Side-chain replacements in a minibinder against glutathione peroxidase

The target was glutathione peroxidase from Alphaproteobacteria: MMMRRTLLLALAGLAAAPRTLVAQAAPMSHLSAYAFRFGALNGGDIALADFAGKPILVVNTASQCGYTPQYAGLQALWTRYKDRGLVIIGVPSNDFGGQEPGGAPEIARTAQDDYHVTFPLAAKAAVKGGGAHPFYRWAAAERPREAPRWNFHKYLIGRDGRLKAAFASAVDPSDPGLIVAIETELGA

The starting binder was: MSKEERRRKVKKEMYEEFYKRFIKEGKELEKRKKKEGMSDDEFYDKLEELNKRLYKEAKKKYKKRLK

Modelled complex:
């Protein structure tokens, strides 16, 4: 008598979805600046990868700071160096002293109308602490002692997308050390 | 000149006075930092206090003209 055998168990191996863990997110120390993007002040995105091969000066800004006139010096750097490949990105932030309380129209009025800024401006972002924009969290991990401590701090990204230098808020855009650093990256 | 244009001009004047005072007193604070060996933490605390005070004084001085 033939015994019946249940053949079955059809496939258990159904569909383990391929799990690409976030483990492919590189450790922060292996990322370059090109992993990051900002929202643009007027809508759209500023993807840092779009500037590959160019040095990038990233500056957190505010409209009600005593350093707000540095917009004029940053615009002068932009005018002097943009045709040689310098990129400047202003990142408005309310993180220091609450000195950027307004939205995009008020930010644009200060930077674009009053100081005639023509370099890219990001949408307002956080720049310190665990809630900071991913670029700022990455940069702080790369240089823990040189993270922003006030408005108008500057990060210099080299032509290879690596973080090359940081400059404190009191360092004016006309500072010889800042200019030498920019010239070095433009020549690299 | 419209009332909005006048307020805008007065607000710009207020900010210009605030910036001038901050740059001047901020430079004195930078000199003190270097001379006294002030830590970065203390410097930025004092810089924030300076900014807050000067901004508040400018707003108070221009309050009537900003109406």
């Amino acid at each position: 008598m033939m015994m019946r055998r249940t053949l079955l168990l059809a496939l258990a191996g159904l569909a383990a979805a391929p799990r690409t863990l976030v483990a492919q997110a590189a450790p922060m120390s292996h990322l370059s600046a090109y992993a990051f993007r900002f929202g643009a002040l007027n809508g759209g995105d500023i993807a840092l990868a779009d500037f590959a091969g160019k040095p990038i000066l990233v500056v957190n800004t505010a409209s009600q700071c005593g350093y707000t006139p540095q917009y004029a010096g940053l615009q002068a750097l932009w005018t002097r160096y943009k045709d040689r490949g310098l990129v400047i990105i202003g990142v408005p932030s309310n993180d220091f002293g609450g000195q950027e309380p307004g939205g995009a129209p008020e930010i644009a009025r200060t930077a674009q109308d009053d100081y005639h800024v023509t370099f890219p401006l990001a949408a307002k972002a956080a720049v310190k602490g665990g809630g900071a924009h991913p670029f700022y969290r990455w940069a702080a991990a790369e240089r823990p002692r040189e993270a922003p401590r006030w408005n108008f701090h500057k990060y210099l990204i080299g032509r290879d997308g690596r973080l090359k230098a940081a400059f404190a808020s009191a360092v004016d855009p006309s500072d010889p050390g800042l200019i030498v650093a920019i010239e070095t990256e433009l020549g690299a | 000149m419209s009332k909005e244009e006048r307020r805008r001009k007065v607000k710009k004047e207020m900010y210009e006075e605030f910036y001038k005072r901050f740059i001047k007193e901020g430079k004195e604070l930078e000199k003190r930092k270097k001379k006294e060996g002030m830590s970065d933490d203390e410097f930025y605390d004092k810089l924030e206090e300076l900014n807050k005070r000067l901004y508040k004084e400018a707003k108070k001085k221009y309050k009537k003209r900003l109406k």

All structures and binding outcomes described here were computed rather than measured.

The first variant had methionine in place of the binder's Phe18, which, per the model, probably impaired recognition of the target severely. In the starting design, which served as the reference (the best so far), this first-helix ring lay against the target's loop residues Cys65 and Gly66. With methionine, no reliable complex emerged. A flat ring presumably covered the exposed backbone around glycine better than a flexible chain could.

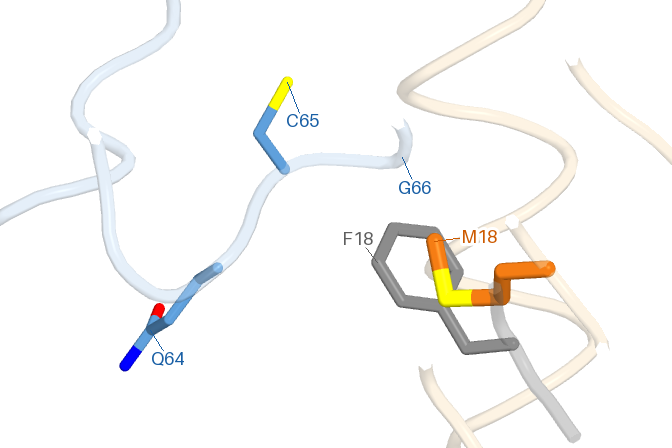
Methionine in place of Phe18 near the target's Gln64, Cys65 and Gly66, with the old side chain gray, the new one orange and target residues blue. Dashes in these pictures mark polar contacts in a single prediction; some don't hold up in repeat predictions, and the text doesn't count them.

Alanine in place of Glu48, on the binder's second helix, was expected to strengthen the complex. Both side chains rested against the target's Trp150. The likely benefit was keeping that contact without holding a carboxylate against an aromatic surface. This variant became the reference.

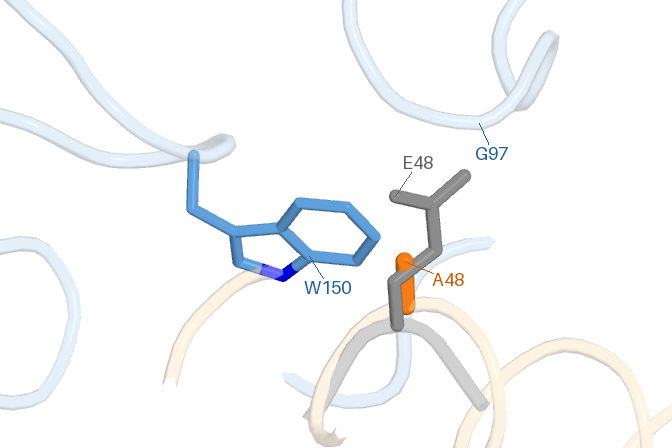
Alanine in place of Glu48, beside the target's Gly97 and Trp150.

For phenylalanine in place of Tyr15 together with arginine in place of Ala48, the predicted binding verdict was steady. Tyr15 had made no consistent contact in the reference, whereas Phe15 touched the target's Gln64. Arg48 stayed on Trp150 and hydrogen-bonded to the backbone of the target's Arg149. Elsewhere, the binder's Leu47 and Tyr55 gained contacts, but its Arg8 approached the similarly charged target residue Arg109. Gains and costs may have cancelled, and neither replacement was kept.

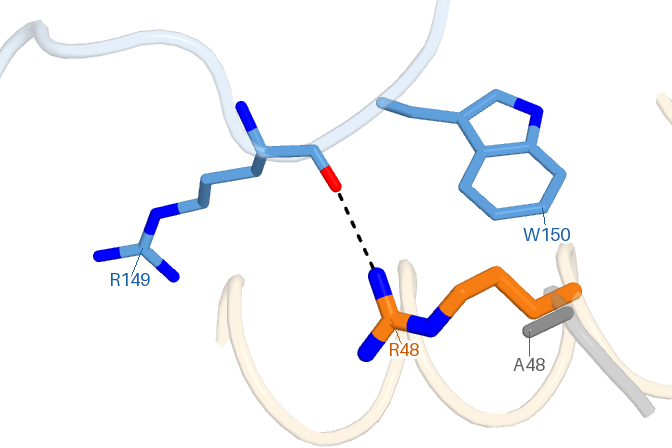
Arginine in place of Ala48, with the target's Arg149 and Trp150.

Methionine in place of Phe18, now on the Ala48 background, probably damaged recognition badly, according to the model. The ring's contact with the target's Cys65 and Gly66 again gave way to an uncertain placement of the binder, suggesting that hydrophobicity alone was insufficient here.

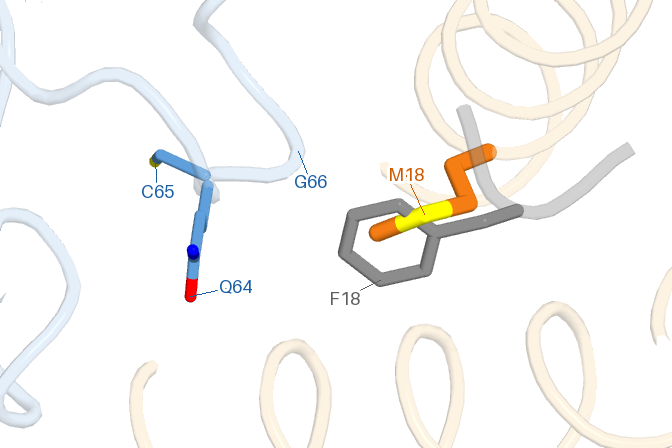
Methionine in place of Phe18, next to the target's Gln64, Cys65 and Gly66.

Asparagine in place of Tyr19, paired with isoleucine in place of Ala48, was expected to weaken the complex greatly. Tyr19, on the first helix, had covered the target's Gly66, Thr68 and Pro69, while Ala48 met Trp150. The variant could not be docked with confidence. Lost ring contact or crowding by the branched isoleucine could each have been responsible, and the reference stood.

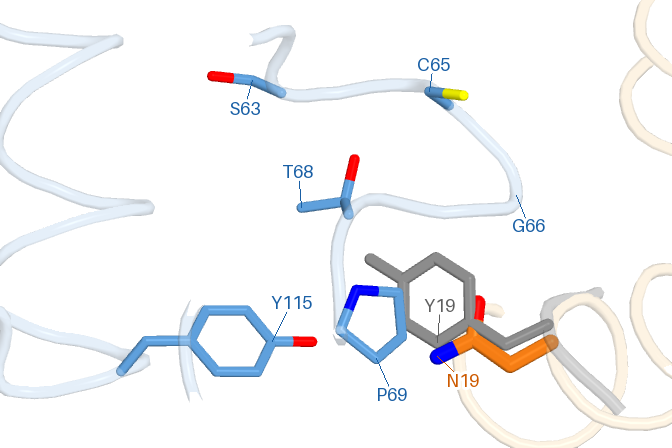
Asparagine in place of Tyr19, laid onto the reference pose near the target's Gly66, Thr68 and Pro69.

With serine in place of Phe22 and tyrosine in place of Ala48, predicted binding worsened sharply. Phe22 had reached from the first helix to the target's Gly66 and Tyr67, and the variant yielded no trustworthy binding mode. The pair removed a ring from one hydrophobic contact and added one beside Trp150, where space may have been limited. Their effects could not be separated.

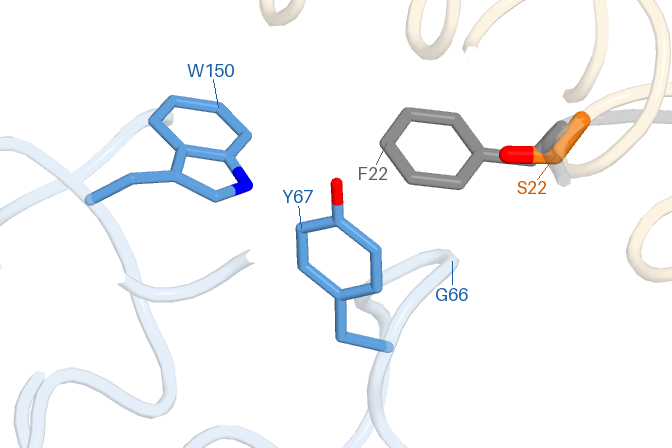
Serine in place of Phe22, overlaid on the reference pose with the target's Gly66, Tyr67 and Trp150.

Leucine in place of both Tyr19 and Tyr55 probably cost much of the recognition, per the model. Tyr19 had lain across the target's Gly66, Thr68 and Pro69, and Tyr55, on the second helix, against Gln64. No convincing complex remained. Leucine keeps hydrophobic character but lacks tyrosine's flat face and hydroxyl, though which position suffered was unclear.

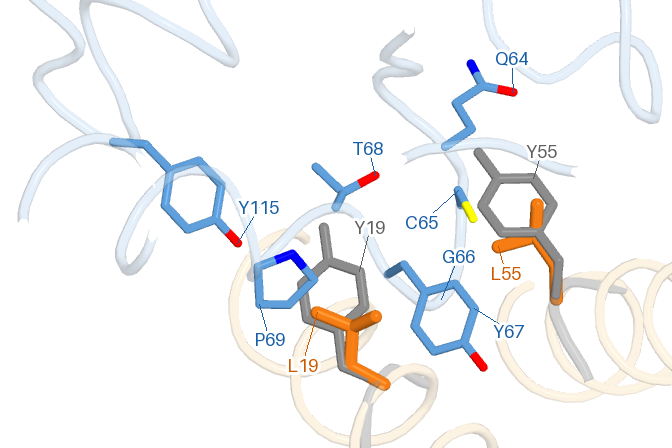
Leucine in place of Tyr19 and Tyr55, laid onto the reference pose along the target's Gln64 to Pro69.

Leucine in place of Ala48, on its own, was expected to weaken the complex drastically. Alanine had sat against the target's Trp150, but with leucine the binder found no dependable position. Although leucine often packs well on tryptophan, its branched end seemed hard to accommodate here.

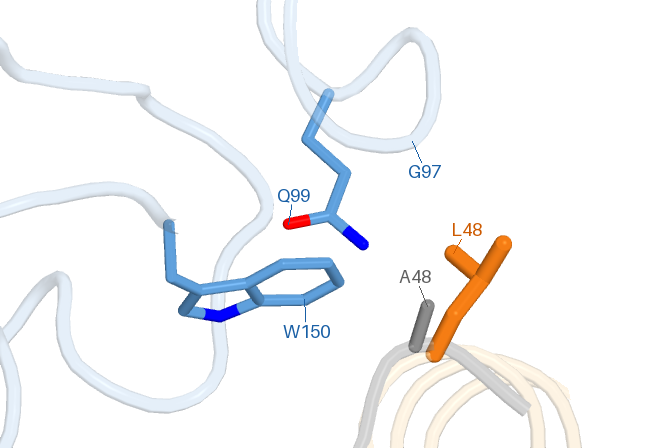
Leucine in place of Ala48, near the target's Gly97, Gln99 and Trp150.

For tryptophan in place of Tyr15 plus lysine in place of Ala48, the computed verdict was much worse binding. Trp15 reached the target's Gln64, where Tyr15 had lacked a stable partner, and Lys48 touched Gly97 as well as Trp150. Meanwhile, the binder's Tyr55 lost Gln64. The larger ring may have displaced it, but these contacts did not fully explain so large a drop.

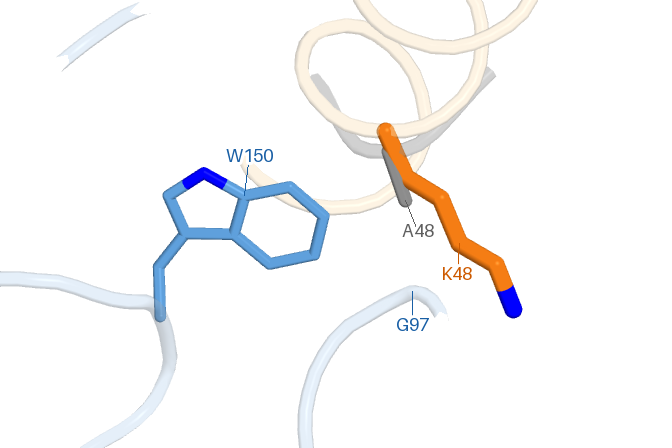
Lysine in place of Ala48, with the target's Gly97 and Trp150.

Arginine in place of Asp40, on the second helix, probably enhanced recognition greatly, per the model. Aspartate had only grazed the target's Arg149, whereas arginine packed against it despite their like charges. The binder also shifted. Its Asp41 lost a salt bridge to Arg149 and its Tyr19 left Gly66, while its Lys11 gained a salt bridge to the target's Asp114 and its Tyr15 a hydrogen bond to the backbone of Ser63. Arginines can stack, but the benefit may have come mostly from this new seating. The variant became the reference.

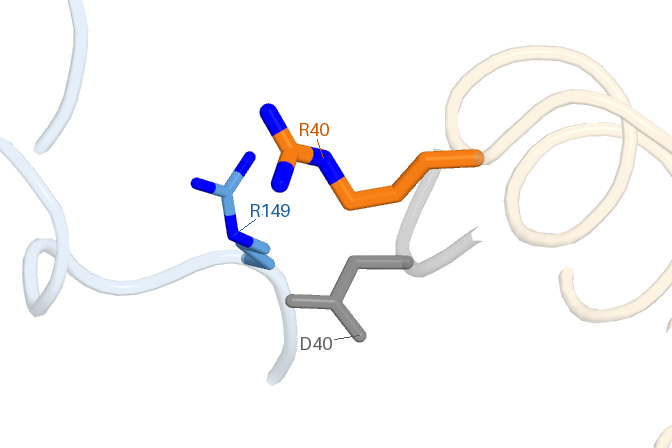
Arginine in place of Asp40, beside the target's Arg149.

Phenylalanine in place of Ala48 was expected to weaken the complex severely. The small contact with the target's Trp150 was exchanged for a complex too uncertain to interpret. As with leucine, a bulky hydrophobic group apparently fitted poorly, even after the binder had shifted.

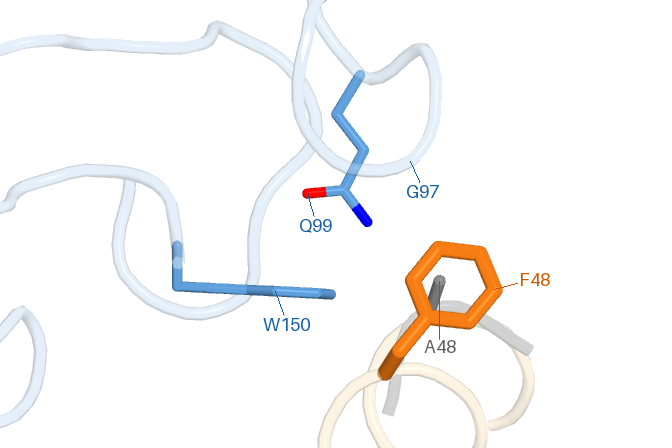
Phenylalanine in place of Ala48, near the target's Gly97, Gln99 and Trp150.

With leucine in place of Lys12 and phenylalanine in place of Tyr15, both on the first helix, the predicted verdict was improved binding. Lys12 had scarcely reached the target's Asp114 and Tyr115, while leucine packed on both. Phe15 gave up tyrosine's hydrogen bond to Ser63 and its contacts with Thr110 and Tyr115, keeping Thr68 and adding Pro69. The binder's Arg8 also gained hydrogen bonds to the target's His116 and the Asp114 backbone. Better nonpolar packing was a plausible cause, though neither replacement could be credited alone. Both entered the reference.

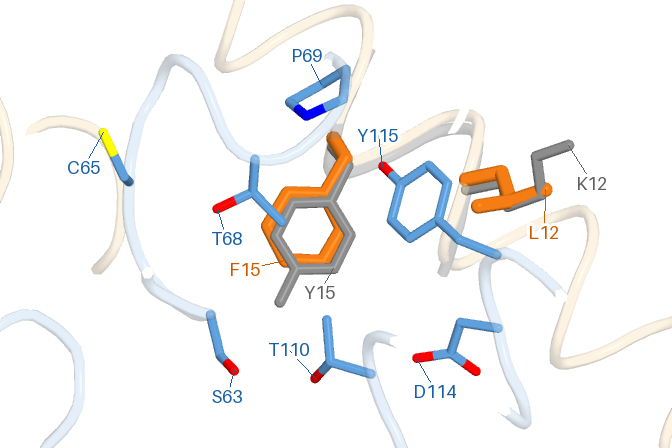
Leucine in place of Lys12 and phenylalanine in place of Tyr15, with target residues including Thr68, Pro69, Asp114 and Tyr115.

Tyrosine in place of Phe18, combined with arginine in place of Tyr55, probably impaired recognition heavily, in the model's view. Phe18 had spanned the target's Gln64, Cys65 and Gly66. Tyrosine hydrogen-bonded to the Gly66 backbone but packed only on that residue, while Arg55 retained Gln64. The binder's Phe15 also lost Thr68 and Pro69, and its Phe22 lost Trp150. The new bond seemingly could not repay the lost packing, and the pair was dropped.

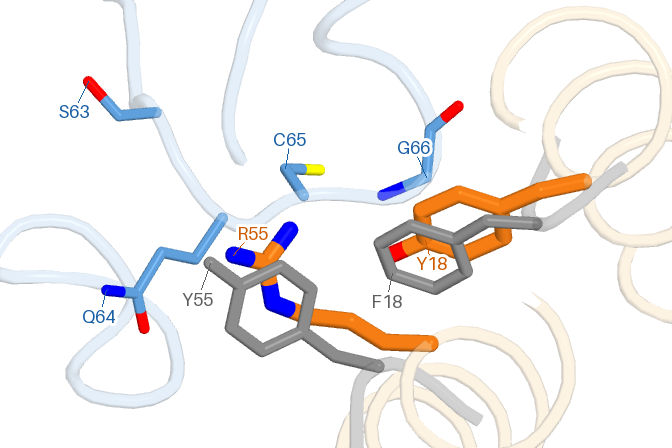
Tyrosine in place of Phe18 and arginine in place of Tyr55, along the target's Ser63 to Gly66.

Arginine in place of Ala48, this time alone, was expected to weaken the complex greatly. Alanine's contact with the target's Trp150 gave way to no credible docking. Arginine had been tolerated earlier alongside Phe15, before Arg40 and Leu12 arrived, so the shifted binder may have left it less room.

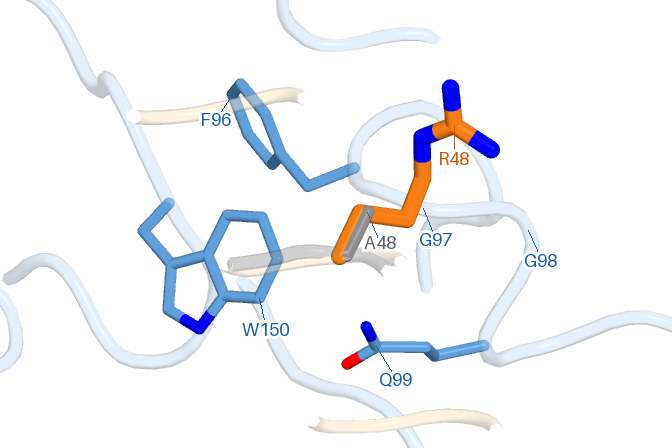
Arginine in place of Ala48, laid onto the reference pose near the target's Gly97, Gln99 and Trp150.

For glutamine in place of Lys11, on the first helix, predicted binding held steady. Lysine's salt bridge and packing with the target's Asp114 dwindled to a glancing touch. The binder's Phe15 traded Pro69 for Tyr115, and its Arg7 neared the target's Arg109, another positive charge. The salt bridge thus appeared dispensable, perhaps because water competed for it, but the reference kept lysine.

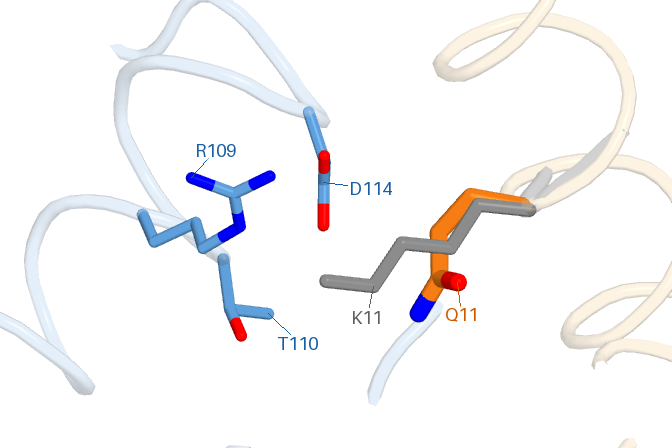
Glutamine in place of Lys11, with the target's Arg109, Thr110 and Asp114.

Methionine in place of Phe15 probably left recognition intact, per the model. It packed on the target's Thr68 and Pro69 just as the ring had, although the binder's Lys11 lost its packing on Asp114. Unlike position 18, this site seemed content with a flexible nonpolar chain. With no gain, Phe15 stayed.

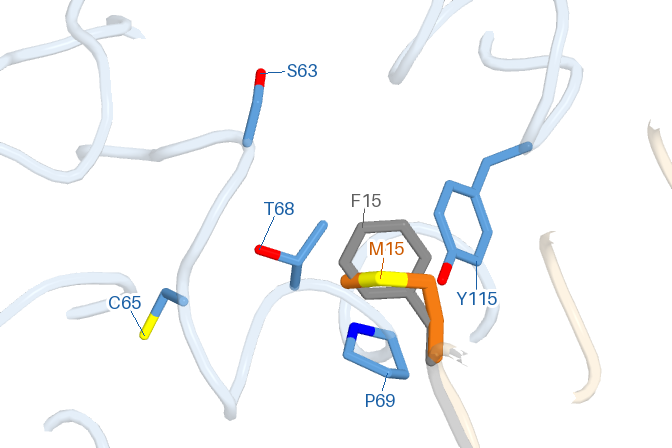
Methionine in place of Phe15, near the target's Thr68, Pro69 and Tyr115.

Serine in place of Tyr19, with glutamine in place of the binder's terminal Lys67, was expected to strengthen the complex. Tyr19 had rested on the target's Tyr67 and Pro69. Serine kept Pro69 and hydrogen-bonded to the backbone of Gly66, where the lack of a side chain eases access. Neither residue at the binder's end made lasting contact, so serine was the likelier contributor, though it was not tested alone. Both were carried forward, showing that a ring at position 19 was unnecessary in this pose.

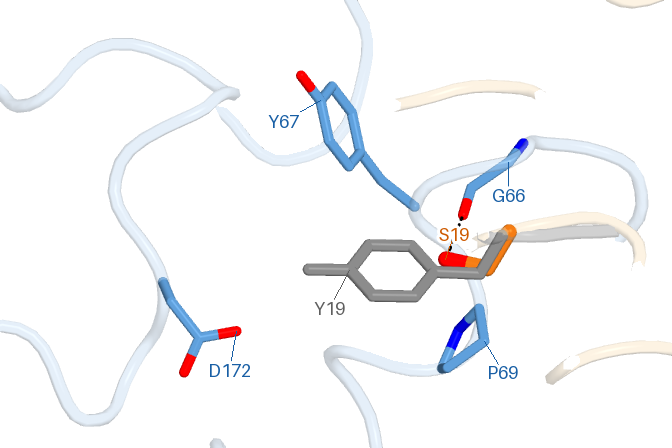
Serine in place of Tyr19, with the target's Gly66, Tyr67 and Pro69.

With alanine in place of Phe22 and serine in place of Asn51, the predicted verdict was far poorer binding. Phe22 had bridged the target's Gly66, Tyr67 and Trp150, but alanine only brushed Gly66. Asn51, on the second helix, had hydrogen-bonded to the backbones of Gln64 and Gly66, whereas the shorter serine bonded only to Gln99. The binder's Phe15 slid toward Thr110 and Tyr115, and its Arg40 lost packing on Arg149. Either truncation could have loosened the interface, and neither was kept.

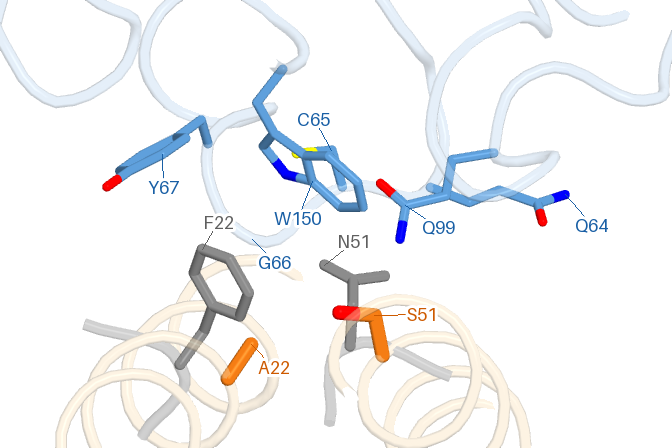
Alanine in place of Phe22 and serine in place of Asn51, with target residues including Gln64, Gly66, Tyr67, Gln99 and Trp150.

The best design overall carried Leu12, Phe15, Ser19, Arg40, Ala48 and Gln67, and was predicted to bind far better than the start, with a confidently modelled interface. Its sequence was: MSKEERRRKVKLEMFEEFSKRFIKEGKELEKRKKKEGMSRDEFYDKLAELNKRLYKEAKKKYKKRLQ

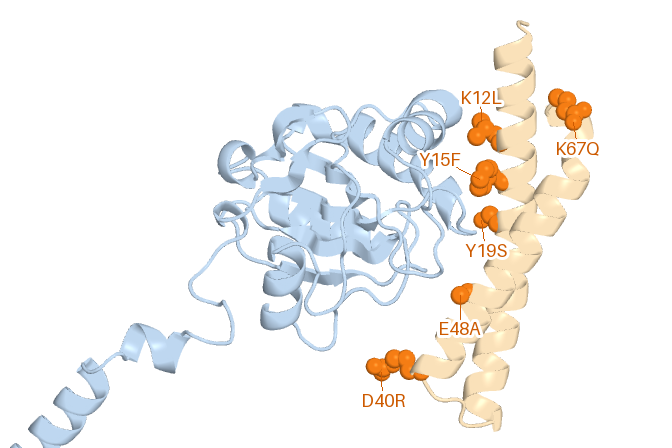
The final complex, with the target pale blue, the binder pale orange and side chains that differ from the start as orange spheres.

Overall, the predictions favored a binder that covered the target's Gln64 to Pro69 stretch and Trp150. The binder's Phe18 was the best-supported anchor. Phe22, the backbone hydrogen bonds of Asn51, and Tyr55 on the target's Gln64 also looked worth keeping, although they were changed only in pairs. Around Trp150, the favored arrangement was a small alanine at binder position 48, accompanied by Tyr44 and Leu47, with arginine at 40 against the target's Arg149.

Along the first helix, the predictions favored leucine at 12 against the target's Asp114 and Tyr115, phenylalanine or methionine at 15 on Thr68 and Pro69, and serine at 19 bonding to the Gly66 backbone. Position 11 accepted lysine or glutamine. They disfavored methionine at 18, bulky residues at 48 (arginine passed only in an earlier background), and combinations that shrank Phe22 or traded broad packing for an isolated hydrogen bond.